Student: What surface of the target does this binder cover?

Tutor: A helical patch on the methionine ABC transporter ATP-binding protein, where nonpolar side chains mix with charged ones. The binder is a nanobody. All structures and effects on binding here are computed from a model of the interface, not measured.

Student: The target sequence is: MILPAERELRTVLARFAQARIDHDVCPTGSTSRILEDATYTLCVLTGARTAEQALRTADTLLEQYAGRVTVSVEDETLAA

The starting nanobody is: QVQLVETGGGLVQPGGSLRLSCTASGYISSSYLMNWVRQAPGKGLEWLSGILLAIGETYYVDSVKGRFTISRDNAKNTLYLQMNSLQPDDTAVYFCARSSYPTANPGGMDYWGQGTQVTVSS

Predicted structure:
């Protein structure tokens, strides 16, 4: 997993939420494709296999960003 | 356990404004969507607006955009719905509800308040 920047995570979450809401309101091939793409991006960014796992991971990351006033940037090649 | 309590409903004349409040108690994860949903007499549930707590992004059904504003007081676990330019068609019981993922489907909401009545009448 590449450790995401807070701004990138927020952007990807916002896009996922909008896509899912849009699909709930108007389920078409187009809104389904947009939701699939947004879901994939969220999963890749968080290292999760499902949207539900991705949301839990995102929640944890956002809590860590909020609890860390300054955080040293770690090498993205860290194991795990 | 999450508990939700709505306040601020009442009788208002057409064109008037009201602000609804929803106070949440218990743990609320930042990845949850907090929502306003209404039910007009004899009608089904209609999702109106939501806020994704993690990032503060807001979402609206088209019919209320520009008239209704969802907001949140981070320190008090309180959700607001500012309703302007109210018309008789806005008469309904208004519910605060939580979903554990972003959704506009009322069936995806796992905790509900008891609702507050809003009546728009001359």
């Amino acid at each position: 997993m590449i450790l995401p920047a807070e701004r990138e995570l927020r952007t990807v979450l916002a896009r996922f939420a909008q896509a899912r809401i849009d699909h709930d309101v108007c389920p078409t091939g187009s809104t389904s494709r947009i939701l699939e793409d947004a879901t994939y991006t969220l999963c890749v960014l968080t290292g999760a296999r499902t949207a539900e796992q991705a949301l839990r991971t995102a929640d944890t990351l956002l809590e860590q960003y909020a609890g860390r006033v300054t955080v040293s940037v770690e090498d993205e090649t860290l194991a795990a | 356990q999450v508990q939700l309590v709505e306040t601020g409903g009442g009788l208002v004349q057409p064109g008037g404004s009201l602000r609804l409040s929803c106070t949440a108690s218990g743990y609320i994860s930042s990845s949850y969507l907090m929502n306003w949903v209404r039910q007009a007499p004899g009608k089904g549930l209609e999702w109106l607006s939501g806020i994704l707590l993690a990032i503060g992004e807001t979402y609206y059904v088209d019919s209320v955009k520009g008239r209704f504003t969802i907001s949140r007081d981070n320190a008090k676990n309180t959700l607001y719905l500012q309703m302007n330019s109210l018309q008789p068609d806005d008469t309904a019981v208004y519910f605060c509800a939580r979903s554990s993922y972003p959704t506009a489907n009322p069936g995806g909401m796992d905790y509900w308040g008891q609702g507050t009545q809003v009546t728009v009448s001359s």

Numbering runs sequentially along each chain. The binder's framework Tyr59 rests against target Ala17, Gln18 and Ile21. Is the Tyr59Arg variant better, worse, or the same as the starting design?

Tutor: Worse, by prediction. Arginine keeps target Gln18 and Ile21 but loses Ala17, although binder Leu52 gains contact with target Leu13. A flat ring probably covers this largely nonpolar spot better than a flexible, charged chain.

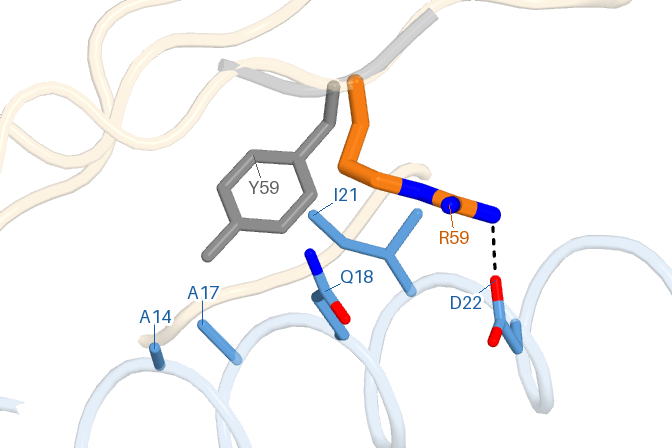
Tyr59Arg, with the old side chain gray, the new one orange, and target residues including Ala17, Gln18 and Ile21 blue. Dashes in these pictures mark polar contacts in a single prediction; the discussion ignores those that don't recur across predictions.

Student: In the binder's CDR3 loop, Thr103 hydrogen-bonds to target Asp24. How does Thr103Ser change affinity?

Tutor: It is predicted to stay about level, so threonine remains. Serine makes the same bond, which suggests that threonine's extra methyl adds little.

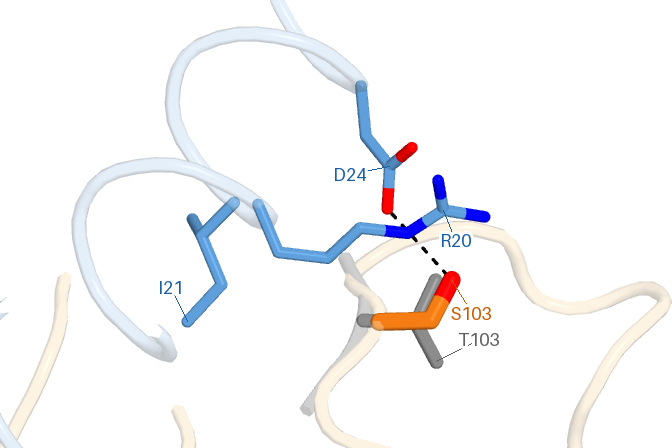
Thr103Ser beside target Arg20, Ile21 and Asp24.

Student: The backbone of binder Ala54, in CDR2, hydrogen-bonds to target Arg10. Would Ala54Trp tighten or loosen the grip?

Tutor: Neither, in the model, so alanine stays. Tryptophan keeps the bond and reaches target Leu62, but that contact apparently brings no net benefit from so bulky a ring.

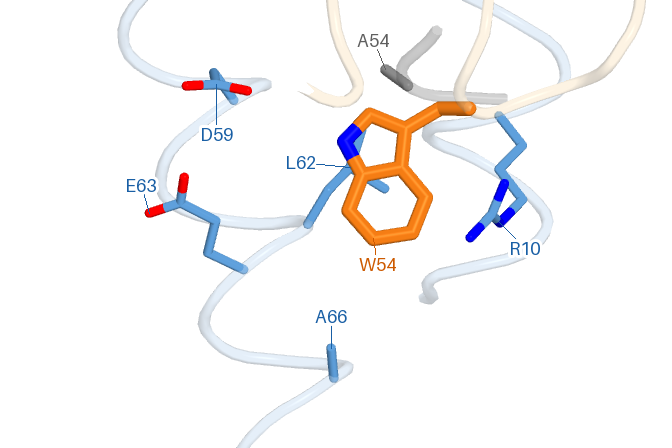
Ala54Trp with target Arg10, Asp59 and Leu62.

Student: Next door, binder Ile55 lies against target Arg10, Leu13 and Ala14. Is Ile55Pro better, worse, or the same?

Tutor: It is predicted to be worse. Proline touches only target Arg10, and binder Ala54 loses its backbone bond to that residue. New contacts form elsewhere, but they seem not to replace isoleucine's reach across the helix.

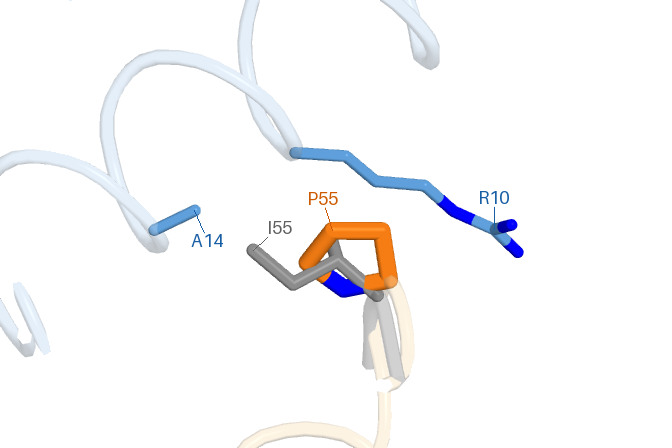
Ile55Pro near target Arg10 and Ala14, with the old binder laid onto the new pose.

Student: In CDR1, binder Ser31 touches target Asp59 and bonds to it through the backbone. What does Ser31Asp do to affinity?

Tutor: Predicted affinity hardly moves, and serine stays. Aspartate still touches target Asp59, but loses the bond and brings like charges together. The contacts don't explain why that is tolerated.

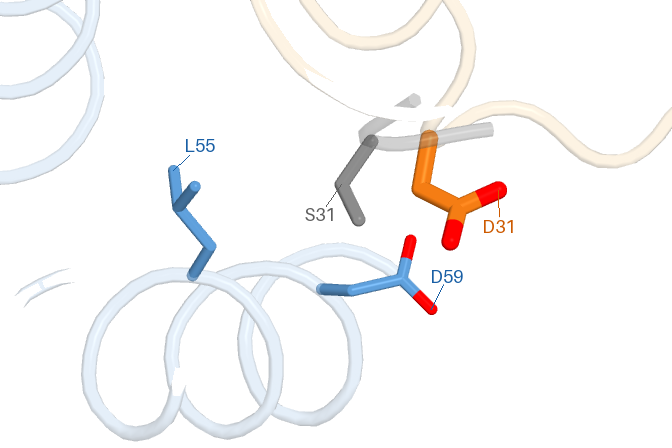
Ser31Asp beside target Leu55 and Asp59.

Student: Binder Leu52, in CDR2, only grazes target Leu13 and Ala17. Would Leu52Phe tighten or loosen the hold?

Tutor: Tighten it, the model predicts, making this the best design so far. Phenylalanine settles against both residues, and binder Pro102 gains packing against target Arg20 and Ile21. The larger ring probably fills nonpolar space that leucine leaves open.

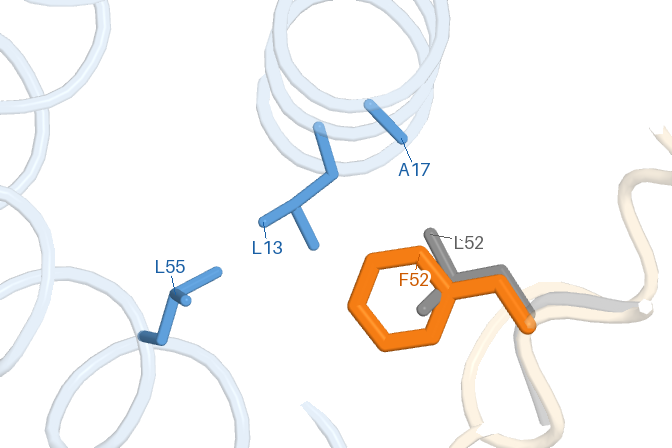
Leu52Phe with target Leu13, Ala17 and Leu55.

Student: With Phe52 in place, the binder's CDR3 Tyr101 leans on target Arg20. Is Tyr101Leu better, worse, or the same as the best design so far?

Tutor: Better in the prediction, so it is carried forward. Leucine keeps target Arg20 and adds Phe16, Ala51 and Glu52, while binder Phe52 reaches target Leu55. A compact, branched side chain may nestle here more easily than tyrosine.

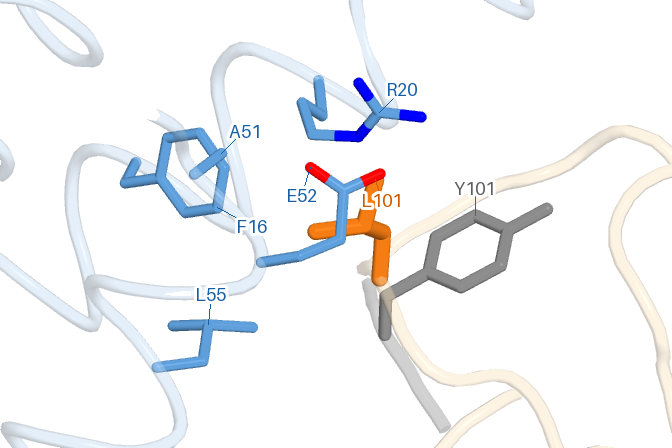
Tyr101Leu among target Phe16, Arg20, Ala51 and Glu52.

Student: Binder Phe52 now touches target Leu13, Ala17 and Leu55. How does Phe52Arg change affinity?

Tutor: It sharply lowers predicted affinity. Arginine forms a salt bridge with target Asp59 but gives up Leu13 and Ala17, and binder Ser29 and Ser30 lose their bonds to that aspartate. The charge pair probably cannot repay the lost packing and hydrogen bonds.

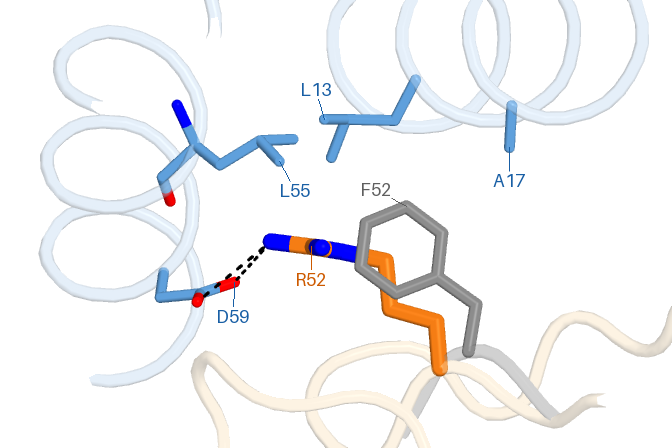
Phe52Arg with target Leu13, Ala17, Leu55 and Asp59.

Student: Back on the best design so far, binder Ser30 in CDR1 hydrogen-bonds to target Asp59. Would Ser30Thr tighten or loosen the grip?

Tutor: Likely neither, according to the model, so serine remains. Threonine also carries a hydroxyl and makes the same bond.

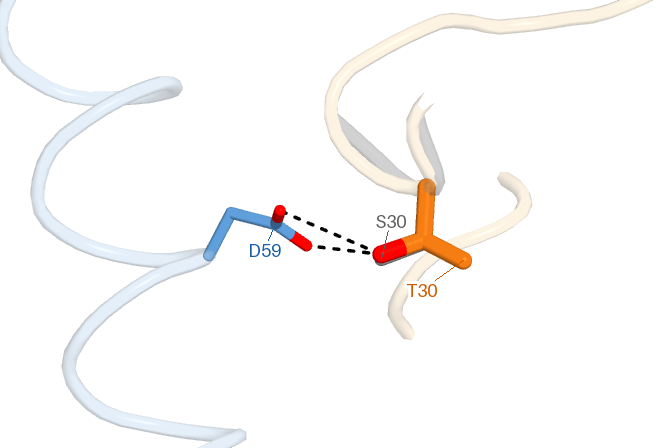
Ser30Thr beside target Asp59.

Student: Binder Ala104, in CDR3, touches target Ile21, and its backbone bonds to target Asp24. Does Ala104Lys come out better, worse, or the same?

Tutor: Far worse, as computed. Lysine keeps the bond and lies along target Asp24 and Val25, but both it and the binder's framework Trp47 lose target Ile21. Despite the nearby opposite charge, a long side chain seems to spoil a close fit.

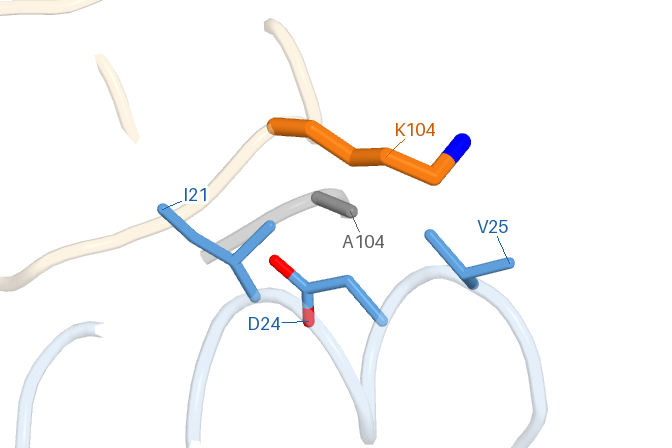
Ala104Lys with target Ile21, Asp24 and Val25.

Student: At this stage binder Ala54 only brushes target Arg10 and Leu62. How does Ala54Leu affect affinity?

Tutor: It raises predicted affinity and is kept. Leucine contacts target Leu13, Leu55, Ala58, Asp59 and Leu62, though binder Ser30 loses its hydrogen bond. Shape may matter more than bulk in this leucine-rich patch, since tryptophan makes little difference, albeit in the starting design.

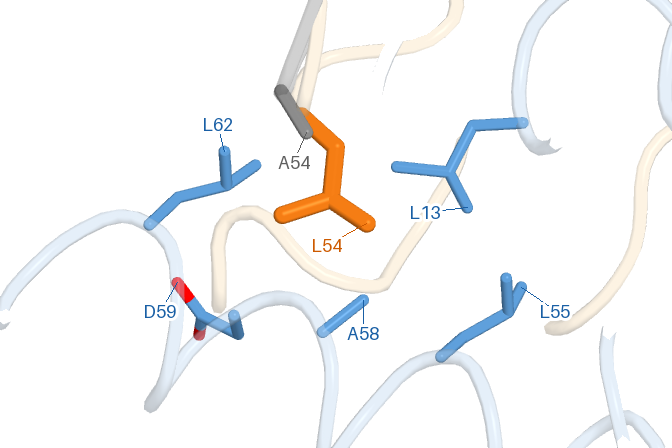
Ala54Leu among target Leu13, Leu55, Ala58, Asp59 and Leu62.

Student: Binder Ser31 now sits against target Leu55 and Arg56. Would Ser31Asn tighten or loosen binding?

Tutor: Neither is expected, and serine stays. Asparagine holds both contacts and adds target Asp59. Together with the aspartate variant, that suggests a position tolerant of small polar side chains.

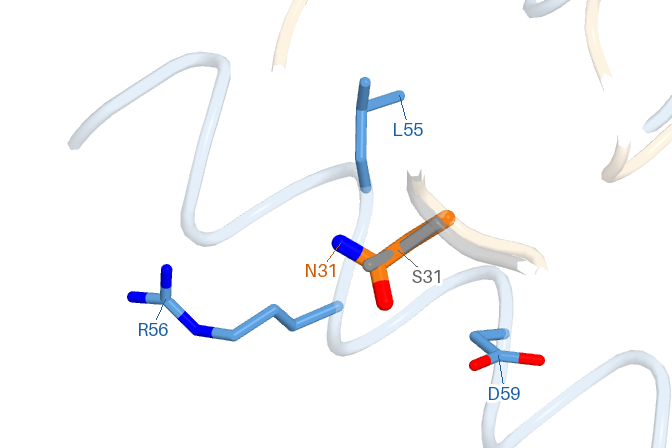
Ser31Asn beside target Leu55, Arg56 and Asp59.

Student: Binder Asn105, in CDR3, makes only glancing contact with target Asp24. Is Asn105Lys better, worse, or the same?

Tutor: Far worse, the model says. Lysine finds no lasting partner, and the nanobody shifts. Some contacts form, but binder Phe52 loses target Leu55 and binder Leu54 loses target Ala58. Asparagine may support the loop's shape, though its own contact doesn't explain so large a drop.

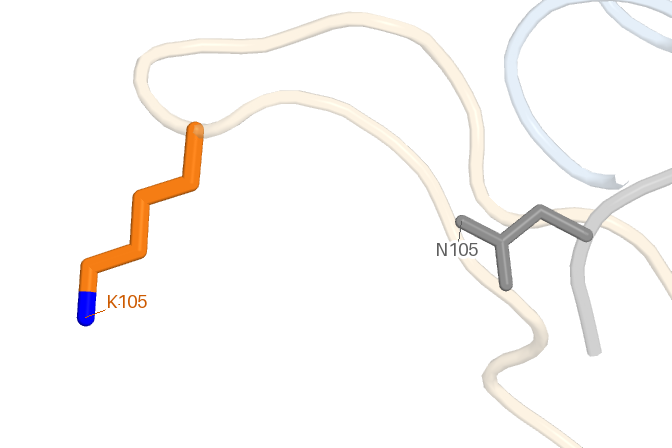
Asn105Lys, with the old binder laid onto the new pose.

Student: Binder Tyr59 still covers target Ala17, Gln18 and Ile21. How does Tyr59Asp change affinity?

Tutor: Computed affinity falls steeply. Aspartate hydrogen-bonds to target Gln18, but loses the ring's packing and sits near target Asp22. As with arginine, lost coverage probably hurts, and repulsion between the acids may add to the cost.

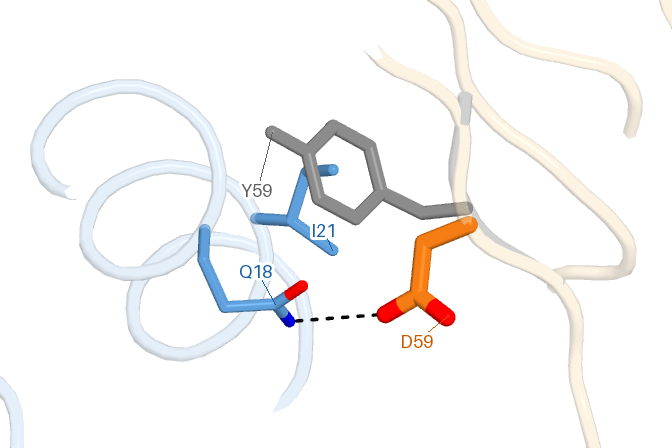
Tyr59Asp near target Gln18 and Ile21, with the old binder laid onto the new pose.

Student: Binder Leu33, in CDR1, has no stable contact with the target. Would Leu33Gln tighten or loosen the grip?

Tutor: Tighten it, by prediction, so it joins the best design so far. Glutamine only skims target Ile21, but binder Tyr32 now meets target Leu55 and Arg56, and binder Ser30 also meets that arginine. Other contacts go, including binder Ser29's bond to target Asp59. The benefit may be indirect, through a resettling of CDR1.

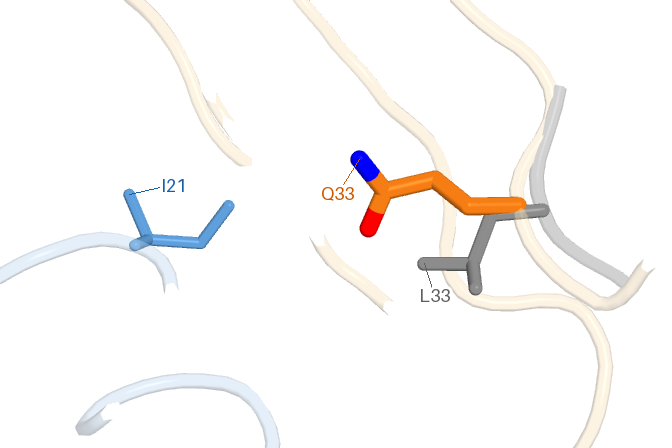
Leu33Gln near target Ile21.

Student: With binder Ser30 now against target Arg56, is Ser30Trp better, worse, or the same?

Tutor: About the same in the model, so it is not kept. Tryptophan touches that same arginine and gains no other partner, so its extra surface probably goes unused.

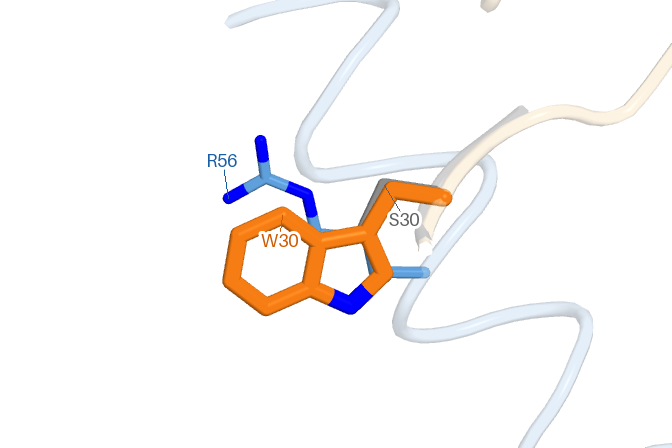
Ser30Trp beside target Arg56.

Student: Binder Ile55 still spans target Arg10, Leu13 and Ala14. What does Ile55Gly do to affinity?

Tutor: It is expected to lower it. Glycine makes no lasting contact, and binder Ser30 and Tyr32 lose their new packing, despite gains at binder Ser31 and Glu57. As with proline, the likely cost is the loss of isoleucine's nonpolar reach.

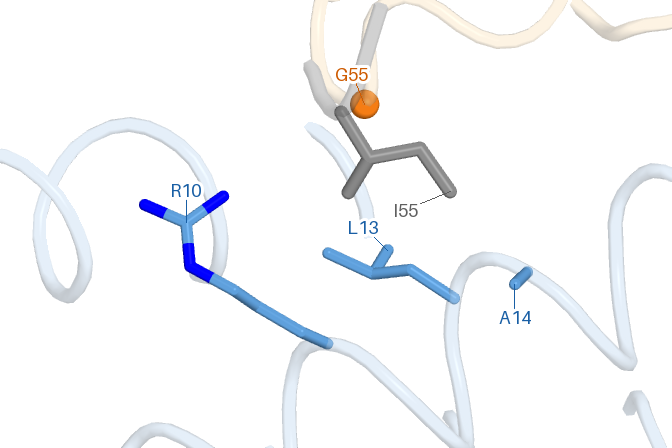
Ile55Gly with target Arg10, Leu13 and Ala14.

Student: Which design is best overall?

Tutor: The one with Leu33Gln + Leu52Phe + Ala54Leu + Tyr101Leu. It is predicted to bind far better than the start, and its interface is modelled with confidence.

Its sequence is: QVQLVETGGGLVQPGGSLRLSCTASGYISSSYQMNWVRQAPGKGLEWLSGIFLLIGETYYVDSVKGRFTISRDNAKNTLYLQMNSLQPDDTAVYFCARSSLPTANPGGMDYWGQGTQVTVSS

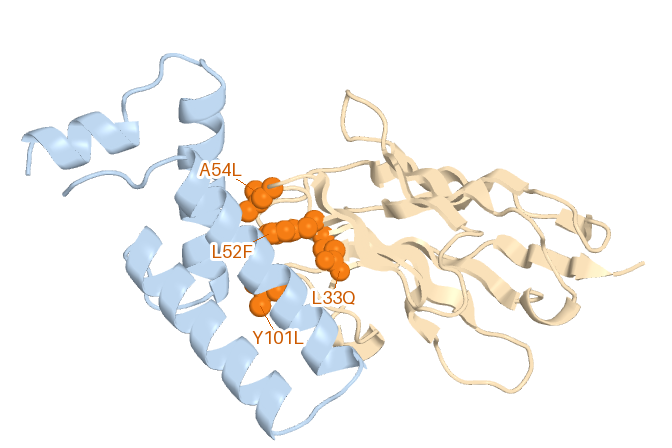
The whole final complex, with the target pale blue, the binder pale orange, and side chains that differ from the start as orange spheres.

Student: So what does this target want from a binder?

Tutor: The predictions favor well-fitted nonpolar side chains at the heart of the interface. In CDR2, that means Phe52, Leu54 and Ile55, which together cover target Leu13, Ala14, Ala17, Leu55 and Leu62. The framework contributes aromatic rings, with Tyr59 across target Ala17, Gln18 and Ile21, and Trp47 against that same isoleucine.

In CDR3, they favor leucine over tyrosine at 101, next to Pro102, which lies on target Phe16, Ala17 and Arg20. A hydroxyl side chain at binder 103 and the backbone of a small Ala104 supply hydrogen bonds to target Asp24, and binder Asn105 is best left alone. In CDR1, glutamine is preferred to leucine at 33, while 30 and 31 accept the mutations tried with little effect.

They argue against charged replacements at binder positions 52, 59, 104 and 105, even where a salt bridge forms, and against proline or glycine at binder 55. On this surface, a new polar contact is not expected to make up for lost nonpolar packing.